Swapping antibody residues against a bacterial PepSY domain-containing protein

The target was a PepSY domain-containing protein from bacteria: MTTNNLAVSRRRPGITCDEALRTARQDAEAVYGDLLPAYRITLVYRQDGWHVDYDLVQPLTAGGGPHYVIDGTTGQIVFKRYEQ

The starting antibody Fv, numbered sequentially along its heavy (H:) and light (L:) chains, was: VH: DVQLQESGPSLVKPSQTLSLTCSVTGDSITSGNWSWIRKFPGNRLEYMGFVGRNGYAIYNPSLKSRISITRDTSKNQYYLDLNSVTTEDTATYYCANNKGGYWGQGTLVTVSA VL: DIVLTQSPATLSVTPGNSVSLSCRASQSIMKYLHWYQQKSHESPRLLIKYANKLESGIPSRFSGSGSGTDFTLSINSVETEDFGMYFCQQRLLAIMTFGGGTKLEIK

Backbone model:
Amino acid sequence: MTTNNLAVSRRRPGITCDEALRTARQDAEAVYGDLLPAYRITLVYRQDGWHVDYDLVQPLTAGGGPHYVIDGTTGQIVFKRYEQ
Amino acid sequence: DVQLQESGPSLVKPSQTLSLTCSVTGDSITSGNWSWIRKFPGNRLEYMGFVGRNGYAIYNPSLKSRISITRDTSKNQYYLDLNSVTTEDTATYYCANNKGGYWGQGTLVTVSA
Amino acid sequence: DIVLTQSPATLSVTPGNSVSLSCRASQSIMKYLHWYQQKSHESPRLLIKYANKLESGIPSRFSGSGSGTDFTLSINSVETEDFGMYFCQQRLLAIMTFGGGTKLEIK
């Protein structure tokens, strides 16, 4: 192991949480539109990027809204899933 | 005033692809979400799917890999392709805006040998 | 999957009387339910949005109520042009579903 493997332990994403939310909302509005007020949004930054999850606000309701992973460097959606 | 009109064949043979066109006037198809719905003999309605403003389509899981909904924004049209049809696909097919206020007149498609 | 169960399947009524049609959802859909009318040889016609909001151009004798899992379409003083099929539709999920319908017919 070389000194090049010394820890780079805390990296900030190049894309802010606001930029990630805006990207996810643009896609979600194109599909869910008027339904979006029924959802709450959870945003978490992880090793694979920003996770943006729309979940129904009403507890115990099955089904869900759109879910995204947005690359922390490029700001591109690298995963998305629409619920039925 | 928004108007939708279905067009396509009224008779399709089993195993073939059913292809329909919806022509939209009075609004741009890029401004809304556009659906296909069908009504079976016996009055059961099935929501087949829609194409959204982002050009992505979402499909009823019961139709999975058989269905494709696409659009041509330059013609202000969107399309249904249903592969590998059987007699159980005989229905009246409607195009509609996703909000449900505007519907085409419907077109009966019969699947028969 | 959200299943909508409509009852009764057929409802016979004399014009002038009032009726109520039931739609029950397999899970809560809050108020994200629409009602449609479809007469013979016609396209579906939107009557009620979001459980209780009357669509423009629909007569005021139509009304909707309910939330969660239990919804009702009411027609006050049924007229002869009201006979036909009535469908509920959930709009909570991206792939919407319809109820099985209630046929409103002359008694």

Every structure and binding outcome described here was computed, not measured.

The first step combined H:Arg53→Lys, L:Met30→Arg, L:Tyr50→Phe and L:Leu93→Tyr. H:Arg53 had hydrogen-bonded to the target backbone at Glu29 and Ala30, and L:Met30 had rested against target Gln58. L:Tyr50 had only grazed target Asp34, and L:Leu93 target Leu35, Gly63 and Gly64. The variant ranked lower, so the starting design remained the reference, the best design so far. L:Tyr93 made hydrogen bonds to target Thr61 and Ala62, and L:Arg30 traded Gln58 for the backbone of target Ala38, but H:Lys53 lost the Glu29 bond. The losses may have outweighed the gains, though no single swap could be blamed.

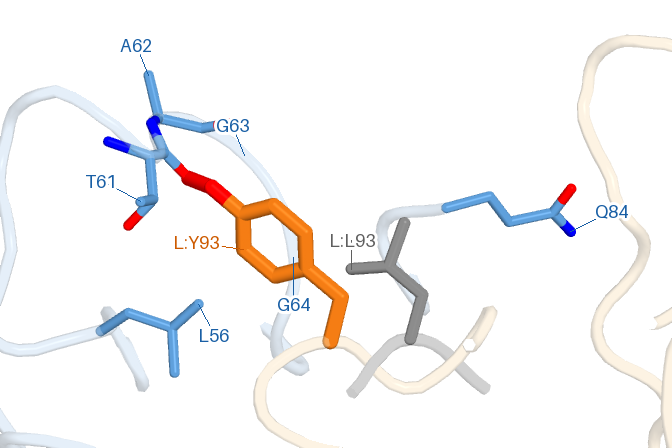
L:Leu93→Tyr, with the old side chain in gray, the new one in orange, and target residues including Leu56, Thr61 and Ala62 in blue. In every panel, a dashed line is a polar contact in that particular model; the description keeps to bonds found in a majority of the models.

H:Tyr56→Ser removed a CDR-H2 ring that had leaned on target Lys80. Predicted binding was improved, and this design became the reference. The serine sat against target Tyr82. Elsewhere, L:Arg91 gained a salt bridge with target Asp34, while L:Ser28 lost its hydrogen bond to target Gln58. A smaller side chain may have let the antibody settle more comfortably.

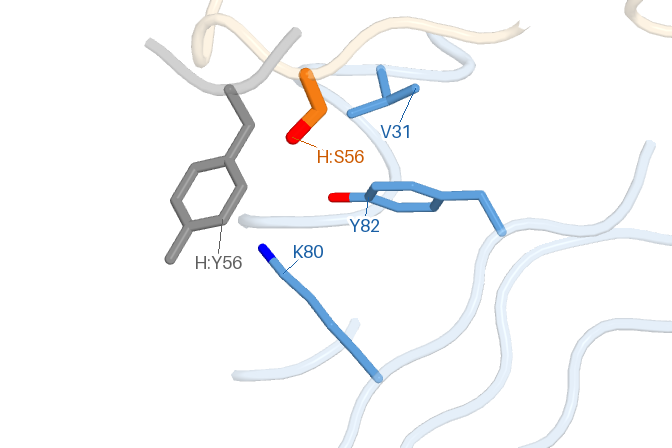
H:Tyr56→Ser beside target Val31, Lys80 and Tyr82.

L:Ser28→Asn lengthened a CDR-L1 residue that now only brushed target Gln58. Predicted binding was essentially unchanged, and the reference was kept. The asparagine lay against Gln58 and hydrogen-bonded to it. Such a bond may gain little when both partners must give up bonds to water.

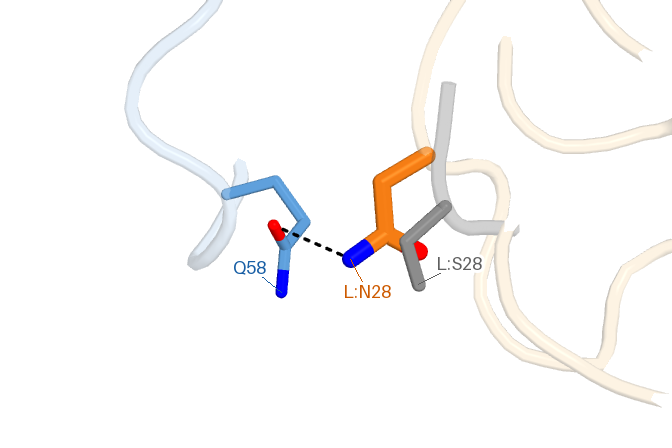
L:Ser28→Asn with target Gln58.

The next step paired H:Gly52→Phe with L:Leu93→Phe. The glycine had made glancing contact with target Ala30, and the leucine had lain against target Thr61. The pair ranked far lower and was dropped. No reliable binding pose emerged. A ring could have crowded the space beside the glycine, but the two swaps were not tested separately.

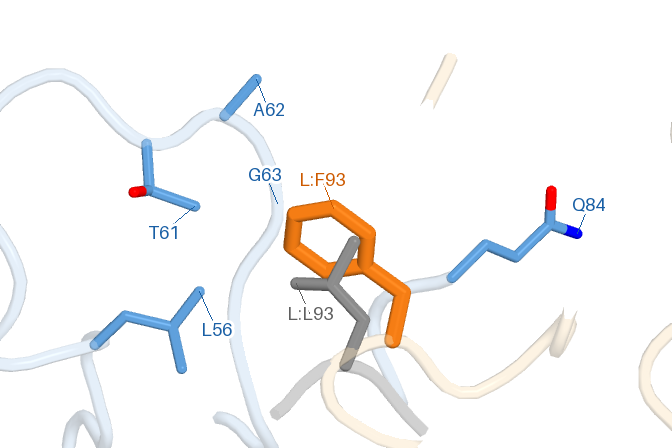
L:Leu93→Phe among target Leu56, Thr61, Ala62 and Gln84.

H:Asn54→Ser shortened a CDR-H2 side chain that had hydrogen-bonded to target Asp27 and Tyr82 while touching Ala30. This swap was expected to reduce affinity sharply and was not kept. The complex could not be modelled with confidence. An asparagine amide can both donate and accept hydrogen bonds, and serine was probably too short to reach the same partners.

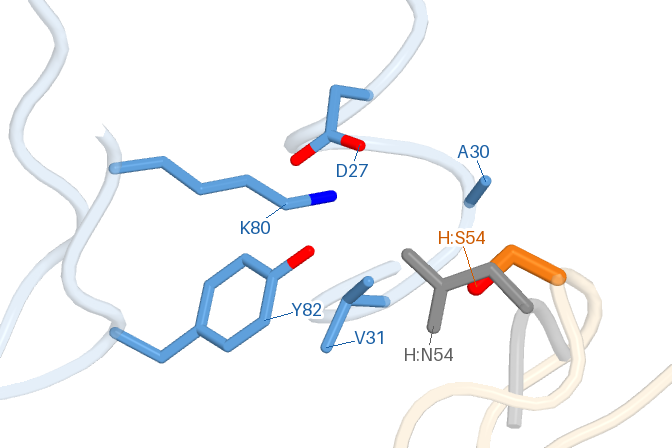
H:Asn54→Ser near target Asp27, Ala30 and Tyr82.

H:Asn54→Trp put a large aromatic group in place of the same link to target Asp27 and Tyr82. Predicted binding was greatly reduced, and the asparagine stayed. The pose was again uncertain. Losses with both a smaller and a larger residue suggested that this site depended on the amide's particular geometry.

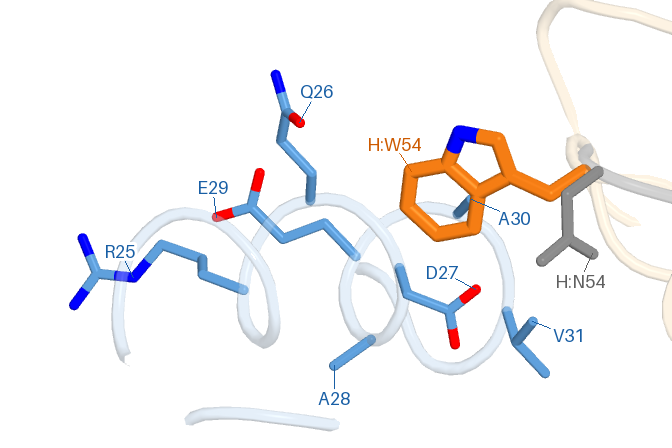
H:Asn54→Trp, overlaid on the reference pose, with target Asp27, Glu29 and Ala30.

H:Phe50→Asp introduced a charge where a ring had covered target Val31. The design ranked far below the reference and was set aside. With no dependable pose to inspect, the likely explanation was general chemistry: a carboxylate is costly to strip of water, and a valine side chain offers it nothing in return.

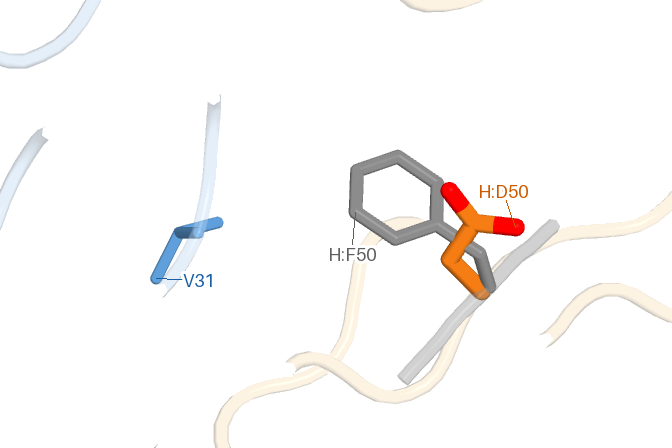
H:Phe50→Asp, overlaid on the reference pose, with target Val31.

H:Gly52→Asp added an acidic side chain where glycine had just reached target Ala30. A large reduction in affinity was expected, so glycine was retained. The antibody could not be placed reliably. Aspartate may have been too big or too polar for the space beside target Ala30 and Val31.

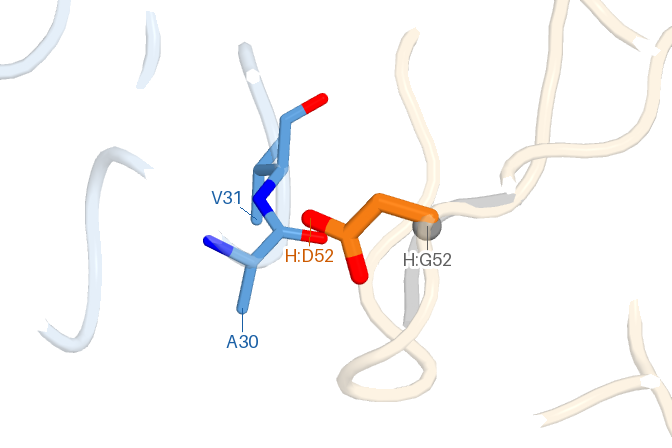
H:Gly52→Asp, overlaid on the reference pose, with target Ala30 and Val31.

H:Arg53→Pro altered the residue that had bonded to the backbone of target Glu29 and shared a main-chain hydrogen bond with Ala30. Predicted binding was reduced, and the reference stood. The antibody adopted a different pose, with the proline against target Leu56. Proline lacks a backbone NH and restricts loop shape, either of which could have upset the earlier arrangement.

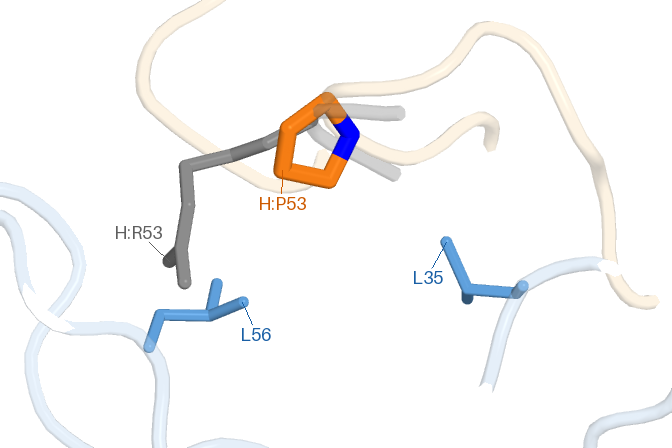
H:Arg53→Pro, with the reference antibody overlaid on the variant's pose, near target Leu35 and Leu56.

L:Ala94→Leu enlarged a CDR-L3 residue that had touched target Tyr32. It ranked higher and was carried forward. Leucine reached both Val31 and Tyr32 of the target, probably covering this hydrophobic patch more fully. L:Tyr32 also gained contact with target Leu35, although other contacts, including the L:Arg91 salt bridge, disappeared.

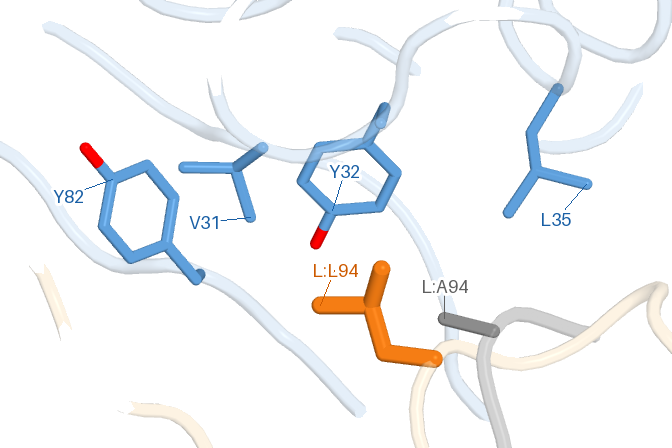
L:Ala94→Leu among target Val31, Tyr32, Leu35 and Tyr82.

H:Ser56→Asp and L:Leu33→Phe came together. The serine had by then only skimmed target Val31, Lys80 and Tyr82, and the leucine had no consistent target contact. The combination was expected to enhance affinity, and both swaps entered the reference. H:Asp56 formed a salt bridge with Lys80 and a hydrogen bond to Tyr82, despite sitting near the like charge of target Asp27. L:Phe33 still made no steady contact. The aspartate offered the more visible explanation, but an indirect contribution from the phenylalanine could not be excluded.

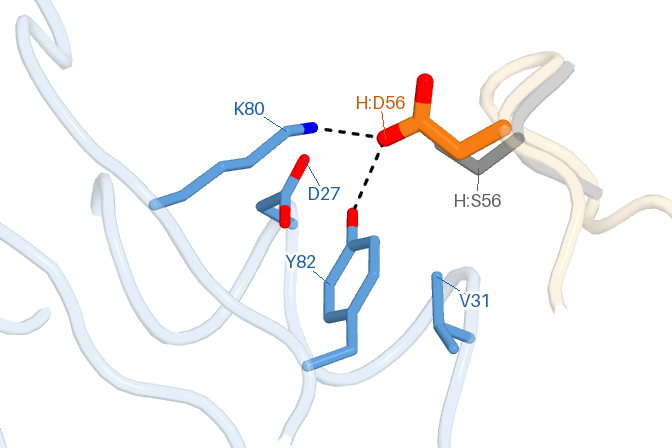
H:Ser56→Asp with target Asp27, Lys80 and Tyr82.

Another step combined H:Ile29→Val, H:Gly52→Ala, L:Met30→Leu and L:Leu93→Gln. H:Ile29 had no regular target contact, H:Gly52 had grazed target Ala30, L:Met30 had rested on target Gln58, and L:Leu93 had brushed target Gly63 and Gln84. Predicted binding was improved, and all four were kept. H:Ala52 met target Val31 and L:Gln93 fitted against target Ala62 and Gln84, while L:Leu30 hardly reached Gln58. L:Ile2, L:Tyr50 and L:Leu92 gained packing, whereas H:Phe50 left Val31, and H:Asn33 and H:Arg53 lost bonds to the backbone of target Val31 and Glu29, respectively. A closer light-chain fit may have helped, but the credit belonged to the group. H:Gly52 evidently had room for an added methyl group in this setting.

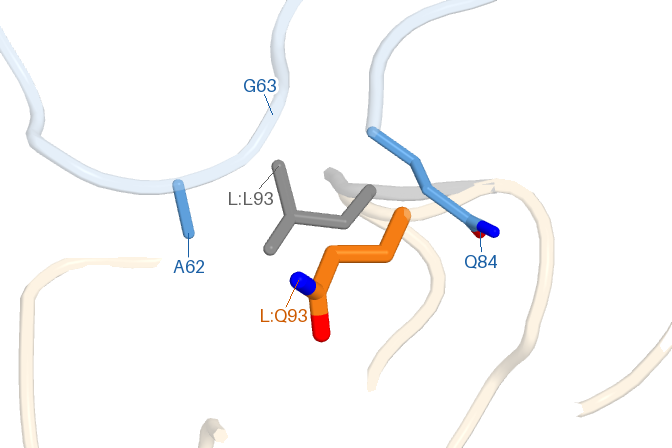
L:Leu93→Gln beside target Ala62, Gly63 and Gln84.

H:Asp56→Glu was then paired with L:Tyr50→Trp. The aspartate had bridged to target Lys80 and hydrogen-bonded to Tyr82, and the tyrosine had both touched and hydrogen-bonded to target Asp34. This variant ranked lower, and neither swap was kept. H:Glu56 preserved the salt bridge and L:Trp50 still contacted Asp34, but each lost its predecessor's hydrogen bond. CDR-L3 also lost contacts with target Gly63 and Gln84. Similar chemistry apparently did not replace exact geometry, though the cost of each swap was unknown.

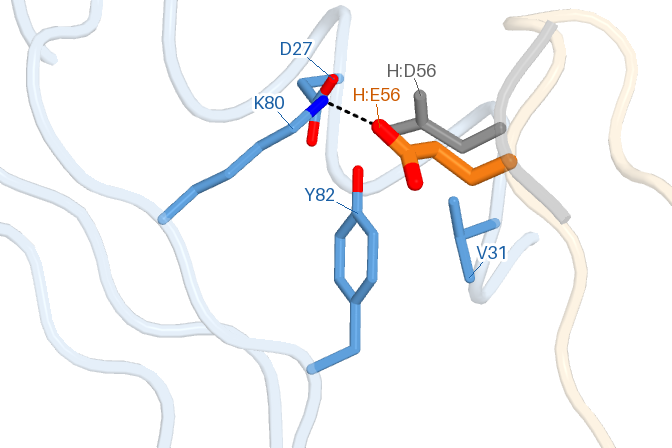
H:Asp56→Glu near target Asp27, Lys80 and Tyr82.

H:Asn54→Lys placed a positive charge where the amide had bonded to target Asp27 and Tyr82. The swap was expected to reduce affinity, leaving the reference as it was. Lysine kept the contact with target Ala30 but lost the hydrogen bonds and formed no salt bridge with Asp27. As with serine and tryptophan, removing the well-placed amide was the likely cost.

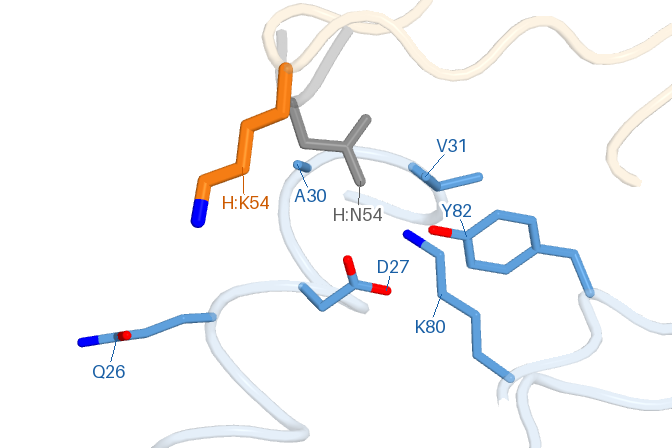
H:Asn54→Lys with target Asp27, Ala30 and Tyr82.

H:Asn33→Tyr changed a CDR-H1 residue that had hydrogen-bonded to the backbone of target Ala30. Predicted binding was strongly reduced, and the swap was discarded. Tyrosine bonded instead to the backbone of target Glu29 and lay across Ala30 and Val31, but the light chain lost contacts with target Asp34, Gly63 and Gln84. The ring may have gained its local contacts by shifting the rest of the antibody.

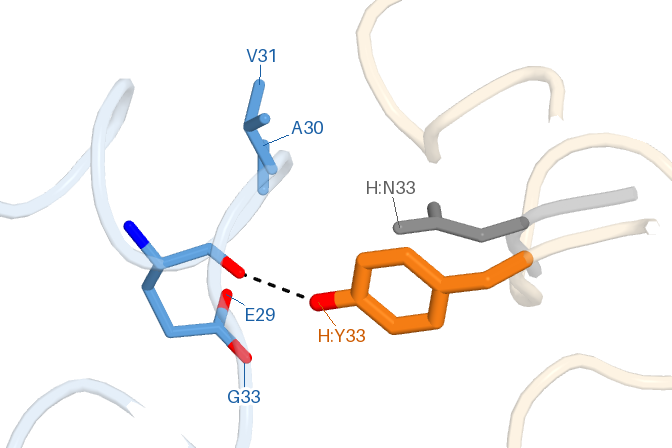
H:Asn33→Tyr beside target Glu29, Ala30 and Val31.

The best design carried H:Ile29→Val, H:Gly52→Ala, H:Tyr56→Asp (by way of serine), L:Met30→Leu, L:Leu33→Phe, L:Leu93→Gln and L:Ala94→Leu. It ranked far higher than the start, and its interface was predicted with confidence.

Its sequence was: VH: DVQLQESGPSLVKPSQTLSLTCSVTGDSVTSGNWSWIRKFPGNRLEYMGFVARNGDAIYNPSLKSRISITRDTSKNQYYLDLNSVTTEDTATYYCANNKGGYWGQGTLVTVSA VL: DIVLTQSPATLSVTPGNSVSLSCRASQSILKYFHWYQQKSHESPRLLIKYANKLESGIPSRFSGSGSGTDFTLSINSVETEDFGMYFCQQRLQLIMTFGGGTKLEIK

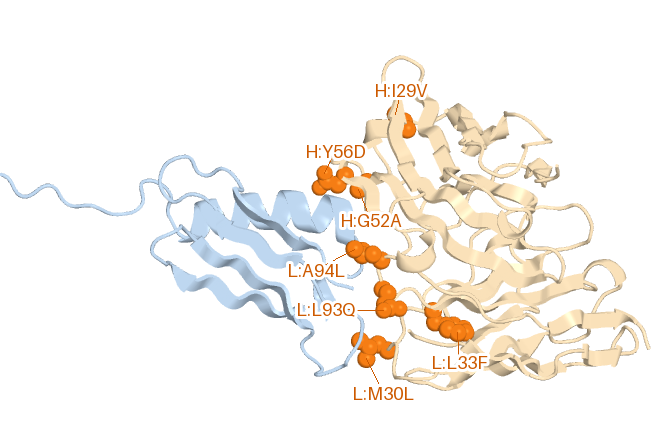
The whole final complex, with the target in pale blue, the antibody in pale orange, and side chains that differ from the start as orange spheres.

On the heavy chain, the predictions favored compact, precisely placed polar residues: H:Asn54 bonding to target Asp27 and Tyr82, H:Asp56 pairing with target Lys80 and Tyr82, and H:Asn33 bonding to the backbone of target Ala30, against which H:Arg53 also rested. They favored nonpolar cover for target Val31, supplied by H:Ala52, H:Ile58 and L:Leu94, with the leucine extending to target Tyr32. The preferred light chain also held target Asp34 with L:Tyr50, target Leu35 and Ala38 with L:Tyr32, target Thr61 and Ala62 with L:Gln27, and target Gln84 with L:Gln93, L:Leu94 and L:Ile95.

The predictions argued against replacing H:Asn54, putting aspartate at heavy-chain positions 50 or 52, or placing proline at 53 or a bulky ring at 33 of that chain. New contacts at a swapped residue were not enough by themselves, and each had to be weighed against what changed across the rest of the interface.